Design review of a minibinder against an MXAN-0049 immunity protein

The target is an Immunity MXAN-0049 protein domain-containing protein from Negativicutes, possibly a single domain of it: MKYYIMYAETAVEEYFKPNDMLKDELMEGCLNSEFQYLNHEAIESEISEDGGLEFPDFVISGCVPLISDKFKRLLDDLKVDNLFYKPIIFTFNSLGIKEYYYLALPPRINCLNWDESNIQAEENEFLTEGELIQEAEDIVINDYAVGNYKIFKLANVTNQEIIVTEEIKNIIEEAKLENVYFAELKGVD

The starting design is a 67-residue minibinder: SKEEEIQRLLKEMRETLIEITRRLIELFRRMKAEGEKPSPLAKSKEDRKLERKLMKLFYKLQAVKAQ

Modelled complex:
Amino acid sequence: MKYYIMYAETAVEEYFKPNDMLKDELMEGCLNSEFQYLNHEAIESEISEDGGLEFPDFVISGCVPLISDKFKRLLDDLKVDNLFYKPIIFTFNSLGIKEYYYLALPPRINCLNWDESNIQAEENEFLTEGELIQEAEDIVINDYAVGNYKIFKLANVTNQEIIVTEEIKNIIEEAKLENVYFAELKGVD
Amino acid sequence: SKEEEIQRLLKEMRETLIEITRRLIELFRRMKAEGEKPSPLAKSKEDRKLERKLMKLFYKLQAVKAQ
């Protein structure tokens, strides 16, 4: 099966820029991927005056992945039910703008091929003795270990790449969602 | 104090995220200028070191909060 890295373009001046997506609880929740730092309650967040007024279907703000209501409905229709979602309402009150998004966190799946992924390992003084911070510099995944997951991240490594199946990539492209791009993950074993 | 260390770590994490983002923007701009399809898979070792630094700061923050 083919897999793809799903990503967003961040250098588009016409796109809105979220204020405060680097707030502590959002940043920590997104980095942890264990969801214990977040709840499902909707929050409001201001739109930065420094950004544009176009609202794409996919934005990654810092480490926070954000999807439009249209993107969310597409995933619901596909029965992709394994992501964590937190509604975020972006506002620009002086212009009367309200735009509905979701923080969307895929699960981390233990599917990395450790022998082939060129693992960079470092000690961290605050981890339990013998625990390492590990990153896959050349991601290779084991196809058999992905199971039925369609959108996921990698477990036991610091990598933040969002990986999707070819089926999901094709459906997203067919739906013509804005600012969703794919790079083929060639490392599949 | 504990709270002061937490705020210092959060500041460093935000600054690191900003730099990671700036470097990604520059990478995509360069790839487009060279006629290549932008891809985050083209990140350098230096880009990945910043990402590991972010995670080191995150784990340190968790340890400080647990004190």
């Amino acid at each position: 099966m083919k897999y793809y890295i799903m990503y967003a373009e961040t250098a588009v001046e016409e796109y809105f820029k979220p204020n405060d997506m680097l707030k502590d609880e959002l940043m920590e929740g997104c980095l942890n991927s264990e969801f214990q730092y977040l709840n499902h309650e909707a929050i409001e967040s201001e739109i930065s005056e420094d950004g544009g007024l176009e609202f794409p279907d996919f934005v990654i703000s810092g480490c926070v992945p954000l999807i439009s209501d249209k993107f969310k409905r597409l995933l619901d229709d596909l029965k992709v039910d394994n992501l964590f979602y937190k509604p975020i309402i972006f506002t620009f009150n002086s212009l009367g703008i309200k735009e509905y998004y979701y923080l969307a966190l895929p699960p981390r799946i233990n599917c990395l091929n450790w022998d082939e992924s060129n693992i960079q390992a470092e000690e961290n003084e605050f981890l339990t003795e013998g625990e390492l911070i590990q990153e896959a510099e050349d991601i290779v995944i084991n196809d058999y270990a992905v199971g039925n997951y369609k959108i996921f991240k990698l477990a036991n490594v610091t990598n933040q790449e969002i990986i999707v199946t070819e089926e999901i990539k094709n459906i997203i492209e067919e739906a013509k969602l804005e600012n969703v791009y794919f790079a083929e993950l060639k490392g599949v074993d | 104090s504990k709270e002061e260390e937490i705020q210092r770590l959060l500041k460093e994490m935000r600054e690191t995220l900003i730099e990671i983002t700036r470097r990604l923007i520059e990478l995509f701009r360069r790839m487009k200028a060279e006629g290549e399809k932008p891809s985050p898979l083209a990140k350098s070792k230096e880009d990945r070191k910043l990402e590991r630094k972010l995670m080191k700061l995150f784990y340190k923050l968790q340890a400080v909060k647990a004190q």

The binder presents two helices joined by a loop. Helix 1 runs from the target's D24 and M27 toward its Y7 and E9, and the loop lies over the target's I5 and Y7. Helix 2 reaches from the target's E28 and L31 to a region that mixes acidic E122 and E135 with nonpolar F126, L127 and I133.

All structures and outcomes here are computed, with changes in binding reflecting how a prediction model rates each variant's interface. Each step mutates the incumbent, the best design so far, and is compared with it.

Step 1 combines L41->F in the loop with K60->L in helix 2. The binder's L41 rests on the target's I5, and its K60 on the target's F126. The pair ranks worse, so the starting design stays. F41 adds the target's A183 and L60 adds its L127, while the binder's L17 loses the target's L22. More nonpolar contact at the mutated positions is evidently not enough, and neither mutation can be singled out.

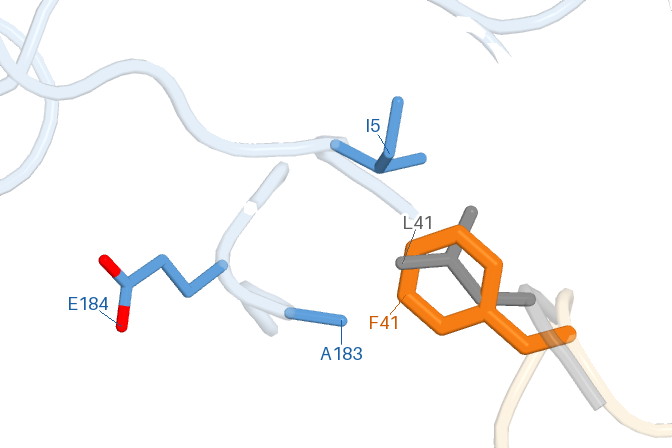
L41->F beside the target's I5, A183 and E184, with the old side chain gray, the new one orange and target residues blue. In every panel, a dashed line is a polar contact in that particular model; the text counts only contacts that most of the models share.

Step 2 is K65->Y, near the end of helix 2, where the lysine forms a salt bridge with the target's E28. Computed binding goes down sharply and the mutation is dropped. The variant has no reliable docked position. Tyrosine is bulky and uncharged, so the lost charge pairing is a likely cause.

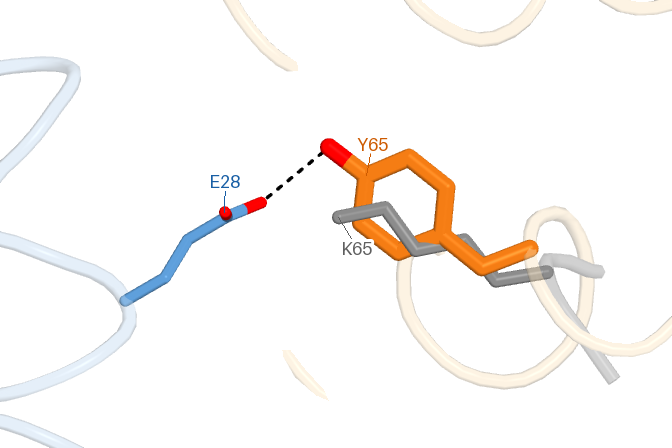
K65->Y with the target's E28.

Step 3 pairs T21->S in helix 1 with L41->T in the loop. The binder's T21 only grazes the target's G62, while L41 covers the target's I5. This variant ranks worse and is set aside. Its placement is uncertain. A small, polar threonine probably covers I5 less well than leucine, though the serine may contribute too.

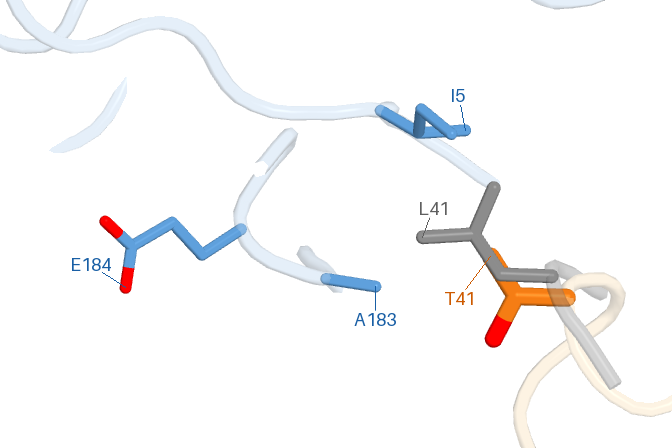
L41->T near the target's I5, A183 and E184.

Step 4 makes Y59->E in helix 2, replacing a ring that lies against the target's L127 and I133. The change is predicted to be advantageous, and E59 enters the incumbent. The glutamate keeps I133 and hydrogen-bonds to the target's N124, although it sits near the like charge of the target's E131. Elsewhere, the binder's R52 gains the target's I133, and its L17 trades the target's L22 for M21. The new hydrogen bond may outweigh the repulsion and the lost L127 contact.

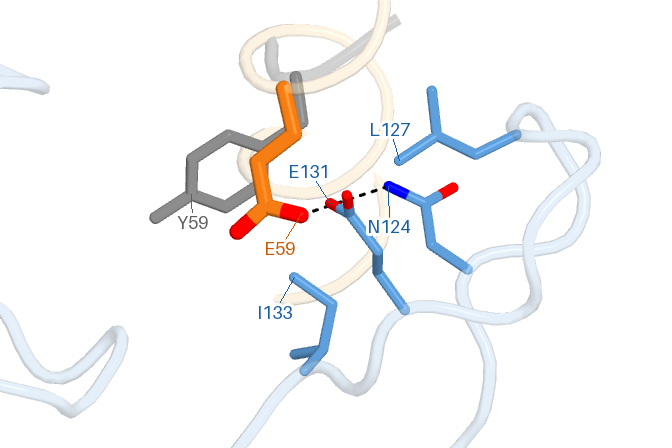
Y59->E among the target's N124, L127, E131 and I133.

Step 5, P40->G, replaces a loop proline that sits against the target's Y7. The result ranks far worse and is discarded. The model cannot place it with confidence. Proline offers the aromatic ring a nonpolar surface and stiffens the backbone, and glycine plausibly gives up both benefits.

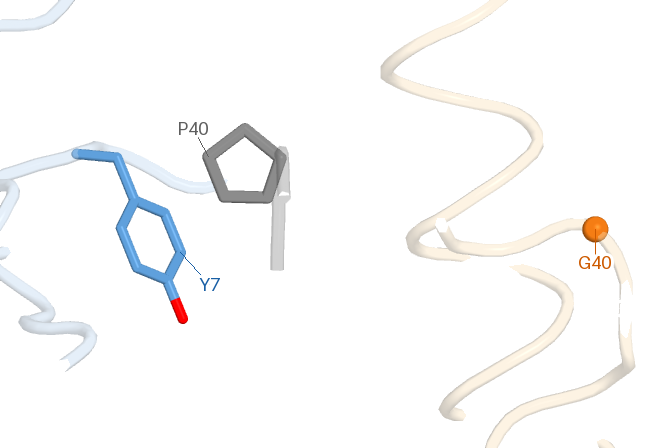
P40->G by the target's Y7, with the variant laid onto the earlier design's pose.

Step 6 introduces L61->D in helix 2, where the leucine leans on the target's E28. It is predicted to be highly damaging, and L61 stays. No dependable binding geometry emerges. The likely problem is the loss of leucine's packing, compounded by a negative charge beside a glutamate and by aspartate's poor fit in helices.

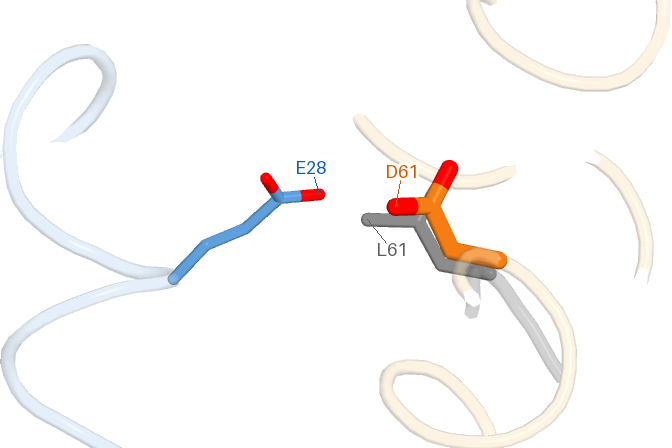
L61->D next to the target's E28.

Step 7 is S39->D, at a loop serine that just brushes the target's Y7 and A183. Computed binding goes down, leaving the incumbent unchanged. Aspartate makes the same faint contacts, but the binder's K37 loses its hydrogen bond to the backbone of the target's F182. The cost may therefore be indirect, through a small rearrangement of the loop.

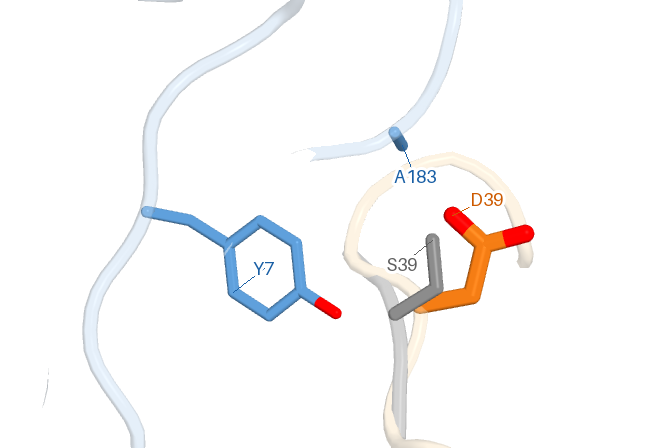
S39->D with the target's Y7 and A183.

Step 8 changes helix 1 with M13->G and R29->K. In the starting structure the binder's M13 lies on the target's M27, and R29 hardly reaches the target's A11. The combination ranks much worse and is not kept. It yields no trustworthy complex. Glycine is the stronger suspect, since it removes a nonpolar side chain and destabilizes helices while lysine preserves the charge, but neither is tested alone.

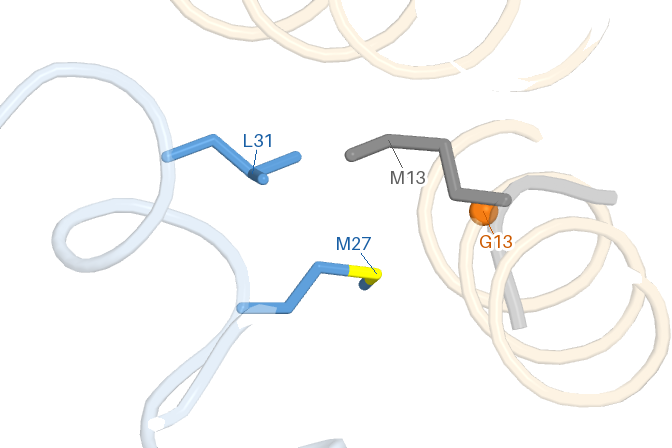
M13->G near the target's M27 and L31.

Step 9 joins F28->M in helix 1 to L61->A in helix 2. The binder's F28 spans the target's Y7 and E9, and L61 contacts the target's E28. Computed binding falls steeply, so both original residues remain. With no settled pose to inspect, the explanation is tentative: a flat ring becomes a flexible chain and a leucine shrinks to a methyl group, which could weaken packing on both helices.

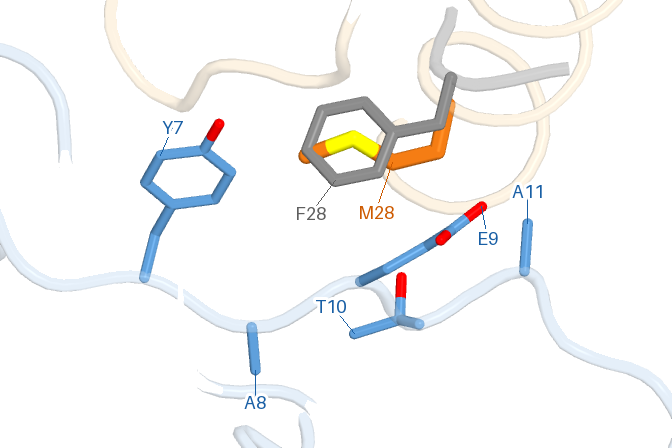
F28->M along the target's Y7, A8, E9, T10 and A11.

Step 10 is I25->T in helix 1, where the isoleucine touches the target's T10 and A11. It ranks better, and the incumbent now carries T25 and E59. Threonine keeps the contact with A11 and hydrogen-bonds to T10. The binder's K43 also gains a salt bridge with the target's E161, while K32 stops packing on the target's E9 but remains paired with its charge. Threonine probably suits this partly polar spot because it keeps a branched shape while adding a hydroxyl.

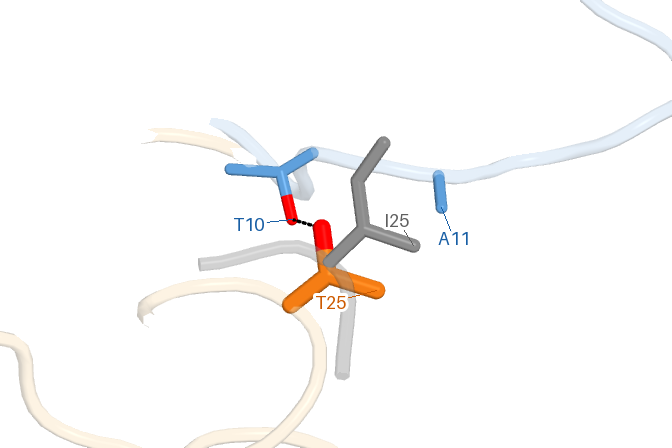
I25->T against the target's T10 and A11.

Step 11 combines P38->V in the loop with L61->H in helix 2. The backbone of P38 hydrogen-bonds to the target's Y7, and L61 rests on the target's E28. Together they are predicted to be very damaging, and neither is retained. The docking is unresolved. Valine could alter the loop shape that presents the hydrogen bond, and histidine may pack less well than leucine, but their effects cannot be separated.

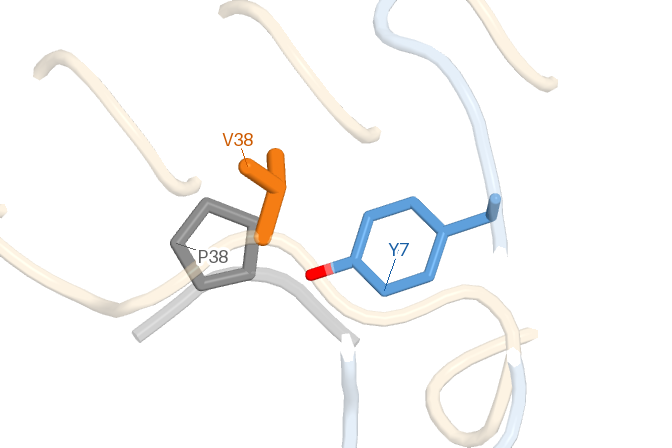
P38->V beside the target's Y7.

Step 12 makes K43->N in the loop and R52->E in helix 2. The binder's K43 pairs with the target's E161, while R52 forms salt bridges with the target's E122 and E135 and lies across its I133. The variant ranks far worse and the incumbent holds. No convincing pose is found. Reversing a charge between target glutamates is the most obvious liability, although the change at position 43 could also matter.

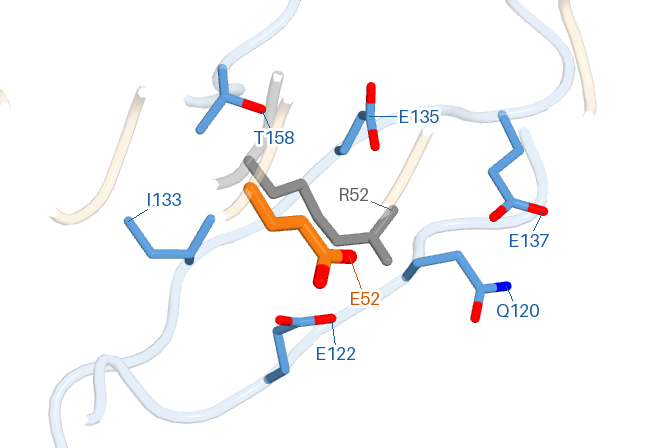
R52->E among the target's Q120, E122, I133, E135, E137 and T158, with the variant laid onto the earlier design's pose.

Step 13, K32->N, replaces the helix 1 lysine that forms a salt bridge with the target's E9. Computed binding drops substantially, and the lysine stays. The variant cannot be placed reliably. Asparagine is shorter and neutral, so it probably lacks both the reach and the charge that E9 favors.

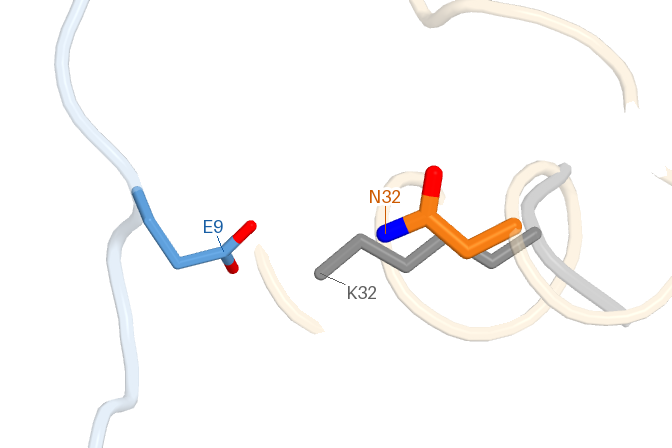
K32->N by the target's E9, with the variant laid onto the earlier design's pose.

Step 14 is K43->Y alone, at the loop lysine paired with the target's E161. It ranks much worse and is not carried forward. The tyrosine finds no consistent partner on the target, while the binder's L41 gains the target's A183 and its L17 loses the target's M21. The lost charge may matter, but earlier incumbents lack this salt bridge too, so the contacts do not fully explain so large a fall.

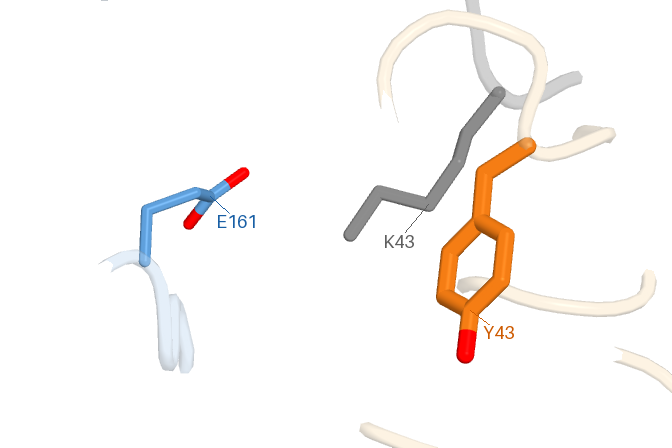
K43->Y near the target's E161.

Step 15 pairs L10->F in helix 1 with E59->Y in helix 2, which restores the starting residue. The binder's L10 touches the target's D24, and E59 hydrogen-bonds to the target's N124 and contacts its I133. Computed binding goes up, making this the incumbent. F10 extends across the target's D24 and E28, and the binder's R14, L17 and I18 all gain contact with the target's L22. Y59 keeps I133 without the hydrogen bond, while the binder's L17 loses the target's M21 and K43 loses its salt bridge. Since tyrosine ranked below glutamate in step 4, better seating of helix 1 by F10 is a plausible reason, but no variant isolates it.

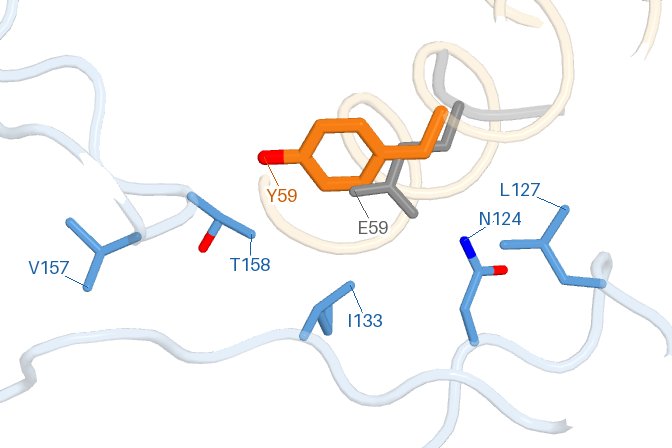
E59->Y among the target's N124, L127, I133, V157 and T158.

This design is the best overall. It differs from the start only by L10->F and I25->T, ranks far better, and has a confidently predicted interface.

Its sequence is: SKEEEIQRLFKEMRETLIEITRRLTELFRRMKAEGEKPSPLAKSKEDRKLERKLMKLFYKLQAVKAQ

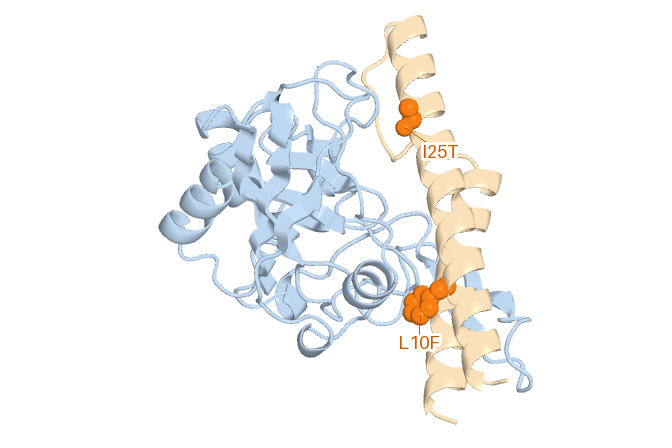
The whole final complex, with the target pale blue, the binder pale orange and side chains that differ from the start as orange spheres.

For this target, the predictions favor positive side chains facing its acidic residues. Single mutations support the binder's K32 at the target's E9 and K65 at its E28. The binder's R52, between the target's E122 and E135, has support only from a paired change, and R14, R48 and K56 form further modelled salt bridges that go untested. Lysine is also preferred at binder position 43, although its salt bridge comes and goes.

Between those charges, the predictions favor keeping nonpolar packing: the binder's P40 on the target's Y7, L61 on its E28 and, less directly supported, F28 on its Y7 and L41 on its I5. The best design also lays L17 and I18 on the target's L22, and L54, M55 and F58 on its L31. Position 25 prefers a small, hydrogen-bonding threonine opposite the target's T10, and position 10 accommodates an aromatic ring over the target's D24 and E28. Position 59 can take glutamate or tyrosine, both touching the target's I133.

The predictions argue against neutralizing the lysines at 32, 43 and 65, placing acids at binder positions 39, 61 and probably 52, and replacing packing residues with glycine. The loop from K37 to K43 is best left as it is, since every variant that alters it ranks worse.